# Side-chain preferences of a minibinder against a cellobiose-specific IIB component

## The target and its site

The target is the cellobiose-specific IIB component of a phosphotransferase system (PTS) from Clostridiaceae, and the sequence used here may represent a single domain of it.

Target sequence: MVNILLVCNAGMSTSILVEKMKKAAAEKGIEAKIWALSSVEAKKTKEEVDVVLVAPQLKFAAKDIQNSFKDKPLGVIDMRIYGTIDGVGALEQAVNLIK

The site combines helical and loop residues, and is approached by a helical minibinder of 91 residues.

Starting binder sequence: SESVVEALFDALREFARGQGEDARRKVRQIIATVRSDPDLSPEDAQHFIISQLIDLMRENGLSRREARRHLRRLARRRAPEALALVDERFQ

Folding the sequences together gives this model.
Amino acid sequence: MVNILLVCNAGMSTSILVEKMKKAAAEKGIEAKIWALSSVEAKKTKEEVDVVLVAPQLKFAAKDIQNSFKDKPLGVIDMRIYGTIDGVGALEQAVNLIK
Amino acid sequence: SESVVEALFDALREFARGQGEDARRKVRQIIATVRSDPDLSPEDAQHFIISQLIDLMRENGLSRREARRHLRRLARRRAPEALALVDERFQ
């Protein structure tokens, strides 16, 4: 089970991206828990997190978010991946950060 | 192609002008994000801006259909080269 947290502003694109990532994980046979939180919620969460993806419009806060997840890999979602709502690409970004 | 990106920035500003300070702040953040990456292709920038404009419209009370209609109108007037990307995003 891989616990993938997206840190983002709440929005329709984020919800769709999460669902497409779940579909991609199922198709690849990857057991993953995938969800999204605001930066405020992310700093307070007690959920187990293996990798953090930060939405590109929050890239300037990525260092601050990293402070809440010091022992976890973190990356900013590529603007093309986020803008096209590429669930496969976003899942690949998360998986690549863990290795 | 940089001119299409600037036209889409103008579309963001136009929409936000009718919505309030929270929307205007989000537009400034979107523009700053795009401008912070000098290696970002104009095409990738257009995809990102269109996605953000759709989210902004939906956040401000437009249905998916209303957002499509409004965005197509804005794109036709300001950035007709982006119409294909707009239509692709609503597939």
């Amino acid at each position: 089970m891989v616990n993938i947290l997206l840190v983002c502003n709440a929005g329709m694109s984020t919800s769709i991206l999460v669902e497409k990532m779940k579909k991609a994980a199922a198709e690849k046979g990857i057991e993953a828990k995938i969800w999204a939180l605001s930066s405020v919620e992310a700093k307070k969460t007690k959920e187990e997190v293996d990798v953090v993806l930060v939405a590109p419009q929050l890239k300037f806060a990525a260092k601050d978010i990293q402070n809440s997840f010091k022992d976890k890999p973190l990356g900013v979602i590529d603007m093309r991946i986020y803008g096209t709502i590429d669930g496969v690409g976003a899942l690949e970004q998360a998986v690549n950060l863990i290795k | 192609s940089e001119s299409v990106v600037e036209a889409l920035f103008d579309a963001l500003r136009e929409f936000a002008r009718g919505q309030g300070e929270d929307a205007r702040r989000k537009v400034r953040q979107i523009i700053a994000t795009v401008r912070s990456d000098p290696d970002l292709s104009p095409e990738d920038a257009q995809h990102f801006i269109i996605s953000q404009l759709i989210d902004l419209m939906r956040e401000n009370g437009l249905s998916r259909r209303e957002a499509r209609r409004h965005l197509r109108r804005l794109a036709r007037r300001r950035a007709p080269e982006a119409l294909a990307l707009v239509d692709e995003r609503f597939q």

On the target, Pro56, Met79 and Tyr82 offer a largely nonpolar patch, adjoining the stretch of Gly83, Thr84 and Ile85. Lys59 and Arg80 supply positive charges, while Met12 and Ser13 lie on a helix near the start of the chain. The binder meets these features with its second, third and fifth helices and the loop between the second and third. All structures and binding outcomes described here come from computational prediction, and none has been measured.

## The central patch and its surroundings

The first variant combines Phe48Tyr, Asp55Tyr and Arg58Val and is a poorer predicted binder than the starting design, which remains the current lead. Originally, these third-helix residues cover much of the site: Phe48 lies against target Pro56, Met79 and Tyr82, Asp55 hydrogen bonds to the backbone and side chain of target Ser13, and Arg58 rests on target Met12. The variant cannot be placed reliably on the target, and no single substitution can be blamed.

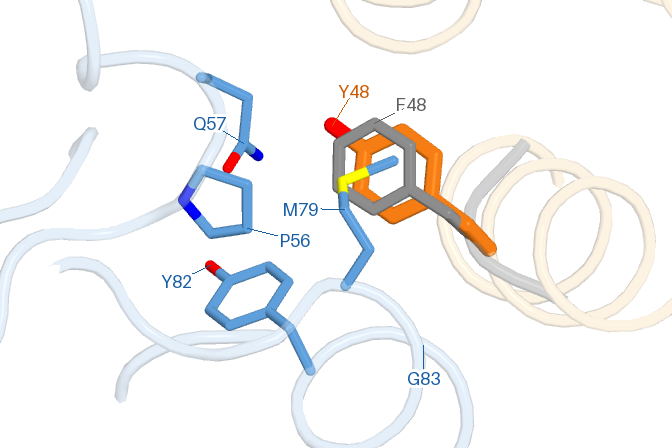
Phe48Tyr, with the old side chain in gray, the new one in orange and target residues, including Pro56, Met79 and Tyr82, in blue. Here and below, any dashes link polar atoms that lie close in one sampled model; the text goes by what most predictions agree on, which may be fewer bonds.

With Phe48Ile alone, predicted binding is far weaker, and the variant is discarded. No dependable binding mode emerges. Isoleucine is hydrophobic but shorter and branched near the backbone, which suggests that the patch formed by target Pro56, Met79 and Tyr82 needs the reach and flat face of a ring.

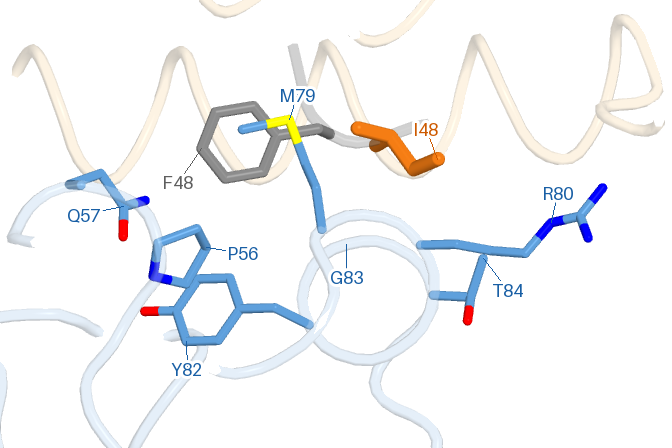
Phe48Ile among target residues including Pro56, Met79, Tyr82 and Gly83.

Ser3Asp is predicted to be tolerated, with no clear benefit, and is not retained. Neither side chain at this first-helix position keeps contact with the target, so the added charge probably has nothing to act on.

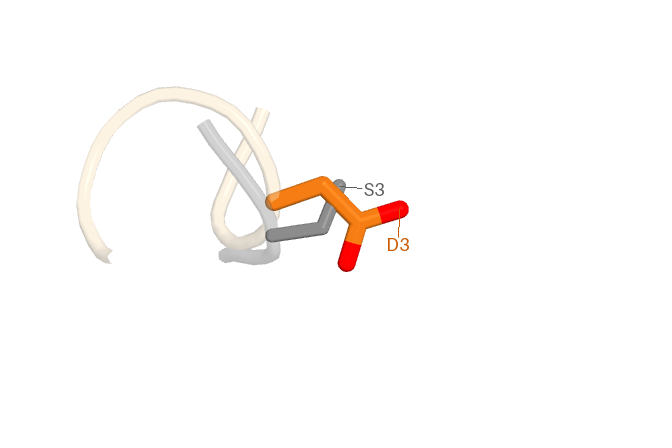
Ser3Asp, with no target residue near enough to be drawn.

Together, Thr33Tyr, Asp37His and Arg89Tyr are predicted to destabilize the complex severely. In the current lead, second-helix Thr33 nestles against target Pro56, Gln57 and Met79, loop residue Asp37 meets the same methionine, and fifth-helix Arg89 touches target Ile85. A tyrosine may be too bulky for the threonine's space, but the variant has no trustworthy modelled arrangement to test that idea against. All three substitutions are dropped.

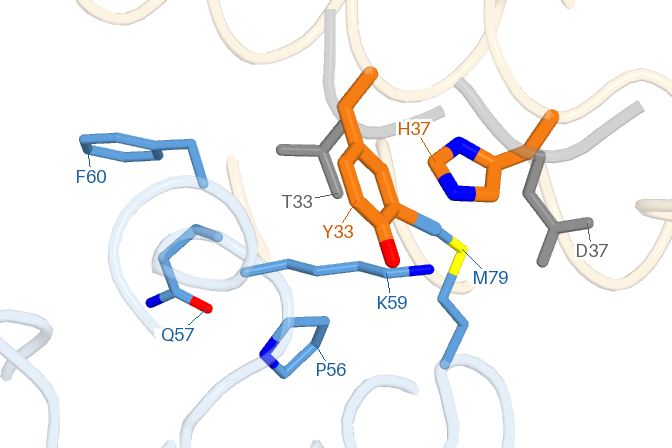
Thr33Tyr and Asp37His beside target Pro56, Gln57, Lys59, Phe60 and Met79.

Val34Phe leaves predicted affinity about the same and is not adopted. Like valine, the larger ring on the second helix only grazes target Met79. Elsewhere, binder Thr33 and Ser51 gain hydrogen bonds to the target backbone, while Ser51 loses its bond to target Ser13 and binder Phe48 parts from target Tyr82. These and other shifts may roughly cancel.

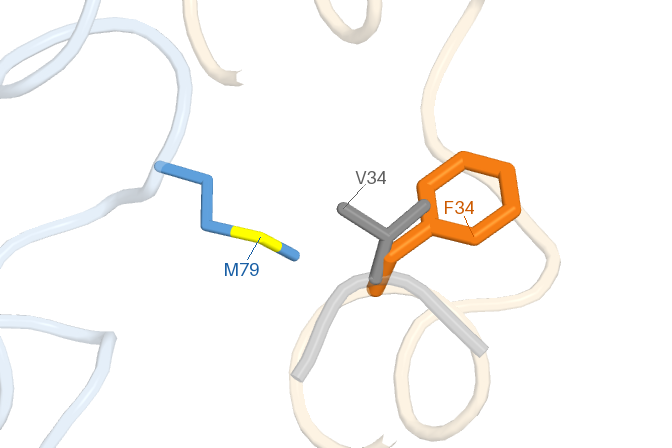
Val34Phe next to target Met79.

## The Gly83 to Ile85 stretch and the binder loop

Leu85Phe is expected to enhance affinity greatly, and this variant becomes the current lead. Leucine on the binder's fifth helix has no lasting target contact, whereas phenylalanine reaches target Thr84. Binder Phe48 now also meets target Gly83, and binder Ser51 trades its hydrogen bond with target Ser13 for one to the Gly83 backbone, although binder Arg58 loosens from target Met12. The larger ring plausibly fills a gap at this edge of the interface.

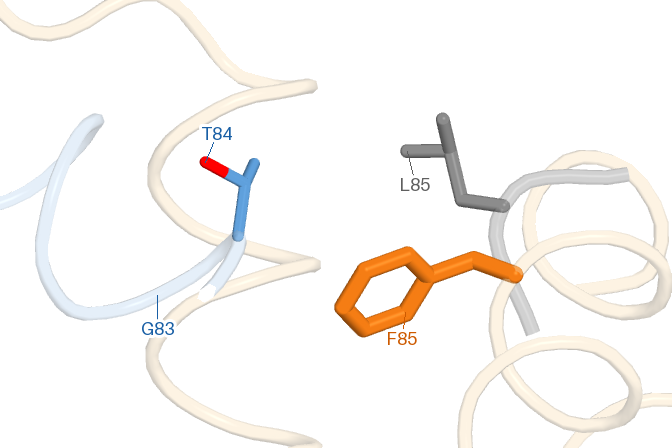
Leu85Phe beside target Gly83 and Thr84.

The combination of Asp37Glu, Leu40Tyr and His47Asn is predicted to be neutral, so the current lead stands. In the binder loop, Glu37 adds a salt bridge to target Lys59 and Tyr40 a hydrogen bond to target Asp78, both keeping contact with target Met79. On the third helix, however, Asn47 only brushes target Thr84, against which histidine sat. A gain may be masking a loss, but the effects cannot be separated.

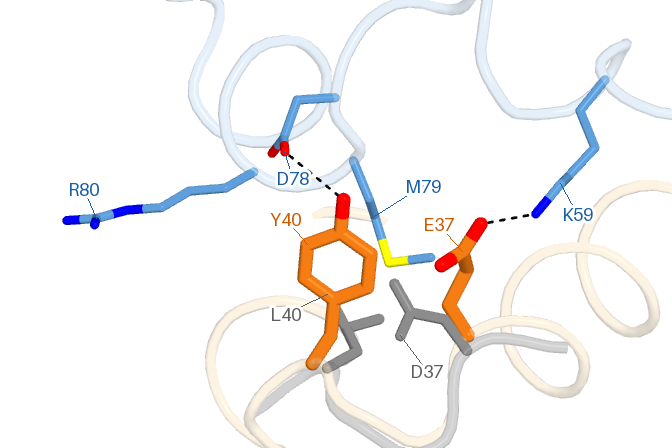
Leu40Tyr and Asp37Glu with target Lys59, Asp78, Met79 and Arg80.

A variant carrying Ile49Val, Ser51Asn and Arg58Phe is a far poorer predicted binder and is set aside. Its position on the target is uncertain. Of the residues replaced, Ile49 makes no regular target contact and Arg58 only skims target Met12, while Ser51 hydrogen bonds to the backbone of target Gly83. Crowding by asparagine is therefore a reasonable suspicion, though the other substitutions may contribute.

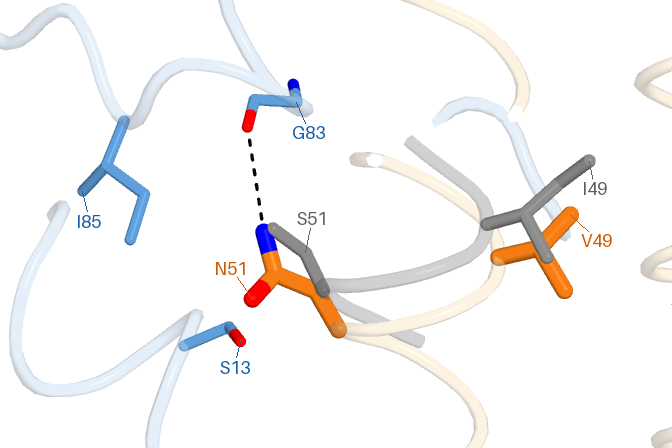
Ser51Asn and Ile49Val near target Ser13, Gly83 and Ile85.

With Ser51Thr, predicted binding is far stronger, and the substitution joins Phe85 in the current lead. Threonine preserves the hydrogen bond to the backbone of target Gly83 and adds close contact with that residue and target Ile85. Its extra methyl group appears to fill a small space without sacrificing the hydroxyl. The gain comes even though binder Arg89 now lies near the like-charged target Lys20.

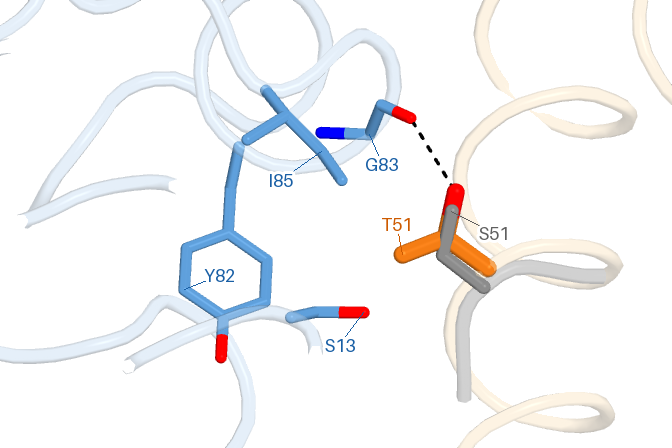
Ser51Thr with target Ser13, Tyr82, Gly83 and Ile85.

Arg89Met is expected to reduce affinity, so arginine stays. Methionine keeps the contact with target Ile85 and removes the positive charge near target Lys20, which would ordinarily seem helpful. The contacts do not explain this result, and it cautions against assuming that every apparent repulsion is worth removing.

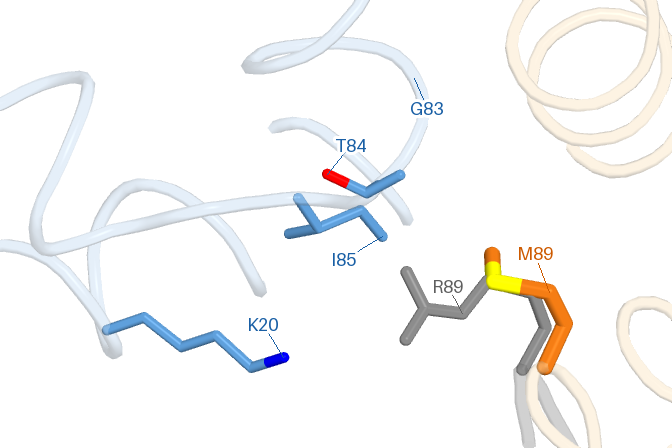
Arg89Met near target Lys20, Gly83, Thr84 and Ile85.

## The binder's second and third helices

Ala32Ser, Val34Lys and Phe48Leu are jointly predicted to be very damaging and are not kept. No reliable complex is modelled. In the current lead, Ala32 and Val34 make only glancing contact with target Phe60 and Met79 respectively, whereas Phe48 sits among target Pro56, Met79, Tyr82 and Gly83. Loss of the ring is the likeliest cause, given the Phe48Ile result, although a lysine beside nonpolar Met79 could add to the cost.

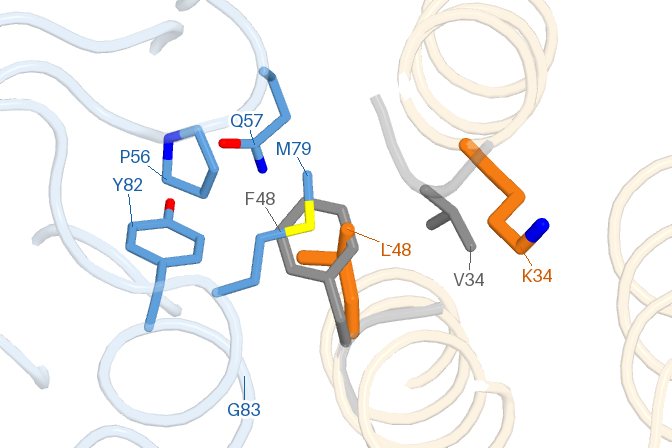
Phe48Leu and Val34Lys with target residues including Pro56, Met79 and Tyr82.

Arg28Glu makes no appreciable difference to predicted binding and is left out. Although it reverses a charge on the second helix, neither residue engages the target consistently, which probably accounts for the indifference.

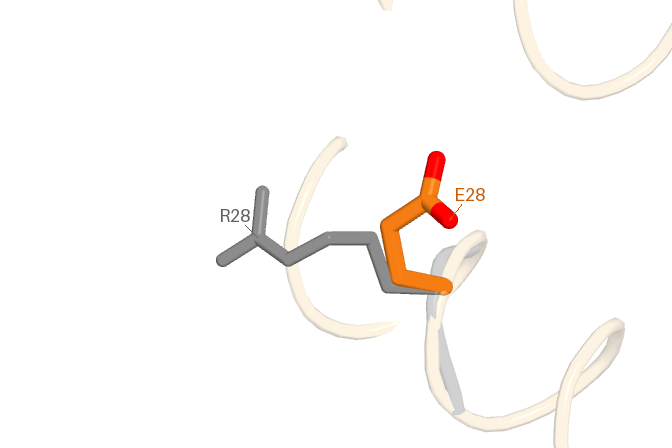
Arg28Glu, with no target residue within drawing distance.

Glu59Ser is predicted to be tolerated, and the current lead is unchanged. The binder's third-helix glutamate only skirts target Asn9, Ala10 and Gly11, and the shorter serine loses even this. In this design, those marginal contacts seem to contribute little.

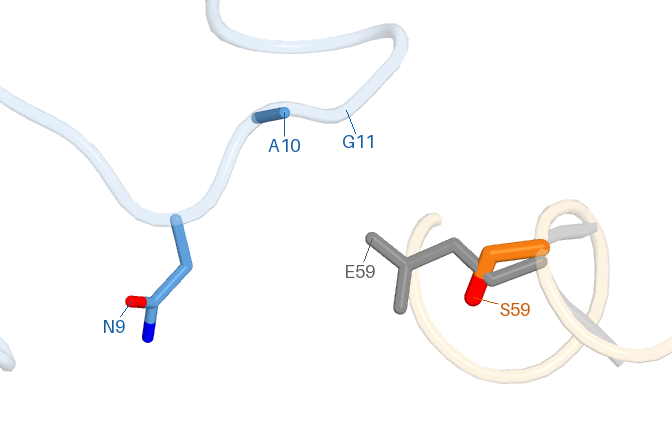
Glu59Ser opposite target Asn9, Ala10 and Gly11.

## The charged residues and the rim of the site

Lys26Arg, Asp37Glu and Ser41Pro together are predicted to stabilize the complex, and all three enter the current lead. Glu37, one methylene longer than aspartate, forms a salt bridge with target Lys59 while staying against target Met79. Arg26 lightly touches target Asn9 and now Ala10, and Pro41, like the serine before it, has no persistent target contact. Binder Glu59 also gains a hydrogen bond to the backbone of target Gly11. The salt bridge is an attractive explanation, but it appeared earlier in a neutral combination, and proline might help by stiffening the loop.

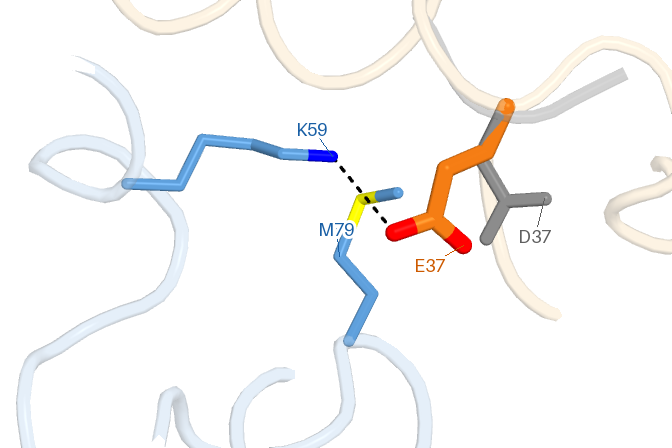
Asp37Glu beside target Lys59 and Met79.

The variant with Val34Gly, Arg58Met and Phe85Gln is a poorer predicted binder and is rejected. Met58 retains arginine's contact with target Met12, and position 34 remains marginal to target Met79, but Gln85 gives up the ring's hold on target Thr84. Binder Phe48 and Thr51 also lose contact with target Gly83 and Ile85 respectively. A new salt bridge from binder Glu43 to target Arg80 does not compensate. The missing ring may be responsible, as may glycine's tendency to weaken a helix.

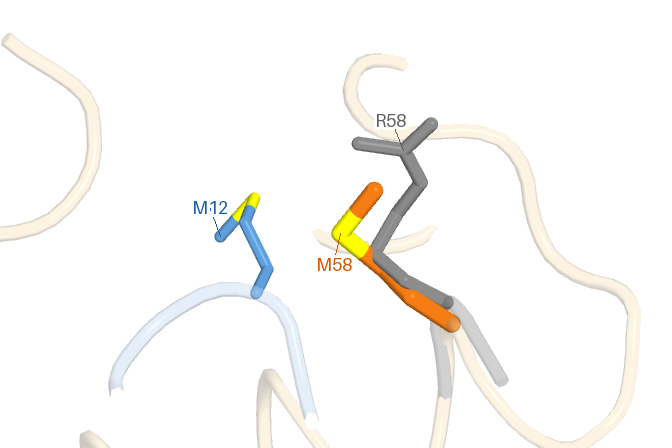
Arg58Met next to target Met12.

When Arg26Asn, Glu37His and Thr51Ser are introduced together, predicted binding is much weaker, and none is retained. His37 stays against target Met79 but lacks the salt bridge to target Lys59, which also loses its hydrogen bond from binder Ser36. Ser51 hydrogen bonds to target Gly83 and Ser13, yet lacks threonine's snug fit against target Gly83 and Ile85. Asn26 remains peripheral, near target Asn9. The earlier isolated Ser51Thr result suggests that its reversal explains a good part of the loss.

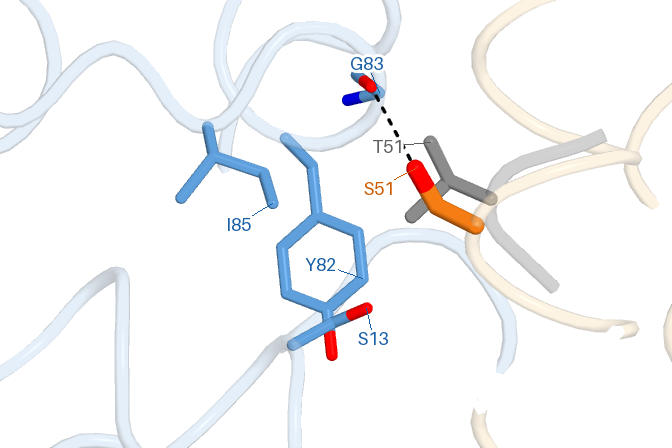
Thr51Ser with target Ser13, Tyr82, Gly83 and Ile85.

Asp44Tyr is predicted to be damaging, and aspartate is kept on the third helix. Tyrosine still lies against target Arg80 but cannot form the salt bridge, suggesting that charge matters more here than added surface. Binder His47 also loses its contact with target Thr84, and binder Glu59 its hydrogen bond to target Gly11.

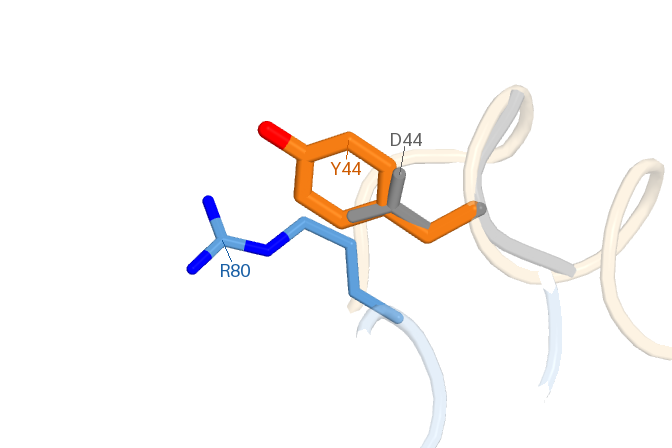
Asp44Tyr beside target Arg80.

Glu37Leu is expected to reduce affinity and is not carried forward. Glutamate pairs with target Lys59 and rests against target Met79, whereas leucine scarcely reaches either, and binder Thr33 loses its hydrogen bond to the backbone of target Pro56. This single substitution supports a role for the long acidic side chain, which hydrophobic bulk apparently cannot replace.

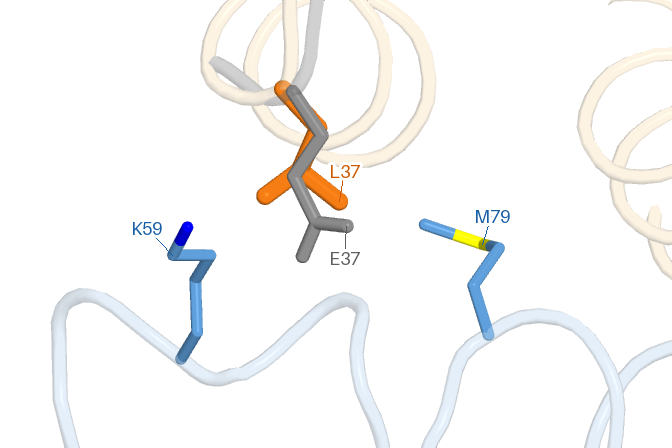
Glu37Leu beside target Lys59 and Met79.

The reversion Phe85Leu is predicted to destabilize the complex, so phenylalanine remains. Leucine falls short of target Thr84, and binder Phe48 and Thr51 again lose their respective contacts with target Gly83 and Ile85, as in the variant containing Gln85. New contacts from binder His47 and Arg89 to this stretch do not make up the difference. The ring therefore seems to help seat other residues as well as making its own contact.

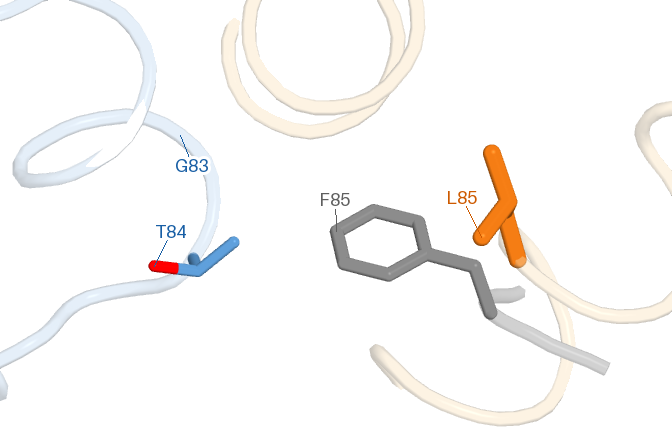
Phe85Leu beside target Gly83 and Thr84.

## The interface as a whole

The best design overall carries Lys26Arg, Asp37Glu, Ser41Pro, Ser51Thr and Leu85Phe. It is a far better predicted binder than the starting design, and its interface is modelled with confidence.

Final binder sequence: SESVVEALFDALREFARGQGEDARRRVRQIIATVRSEPDLPPEDAQHFIITQLIDLMRENGLSRREARRHLRRLARRRAPEALAFVDERFQ

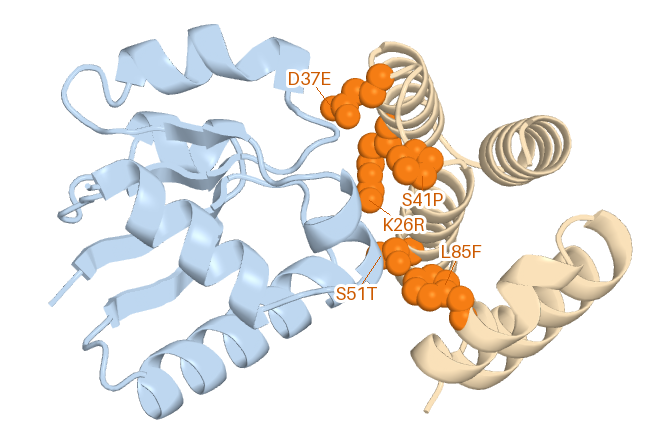
The final complex, with the target in pale blue, the binder in pale orange and side chains that differ from the start as orange spheres.

The predictions favor a binder that fits closely over the target's central patch and the adjoining Gly83 to Ile85 stretch. They call for phenylalanine at binder position 48 against target Pro56, Met79 and Tyr82, threonine at 51 to combine a backbone hydrogen bond with nonpolar contact, and phenylalanine at 85 to reach target Thr84. Around this core they favor acidic residues, with binder Glu37 facing target Lys59 and binder Asp44 facing target Arg80. Arginine is preferred to methionine at binder position 89, for reasons that remain unclear.

Binder Thr33, Ser36, Gln52 and Asp55 supply hydrogen bonds to target Pro56, Lys59, Gln57 and Ser13 respectively, although their individual worth is untested, as is that of binder Arg26 and Pro41. The substitutions tried singly at binder positions 3, 28, 34 and 59 offer no clear predicted gain. The predictions argue against replacing the binder's rings at 48 or 85 with smaller aliphatic side chains, removing the methyl group at 51, or exchanging the acids at 37 and 44 for uncharged bulk.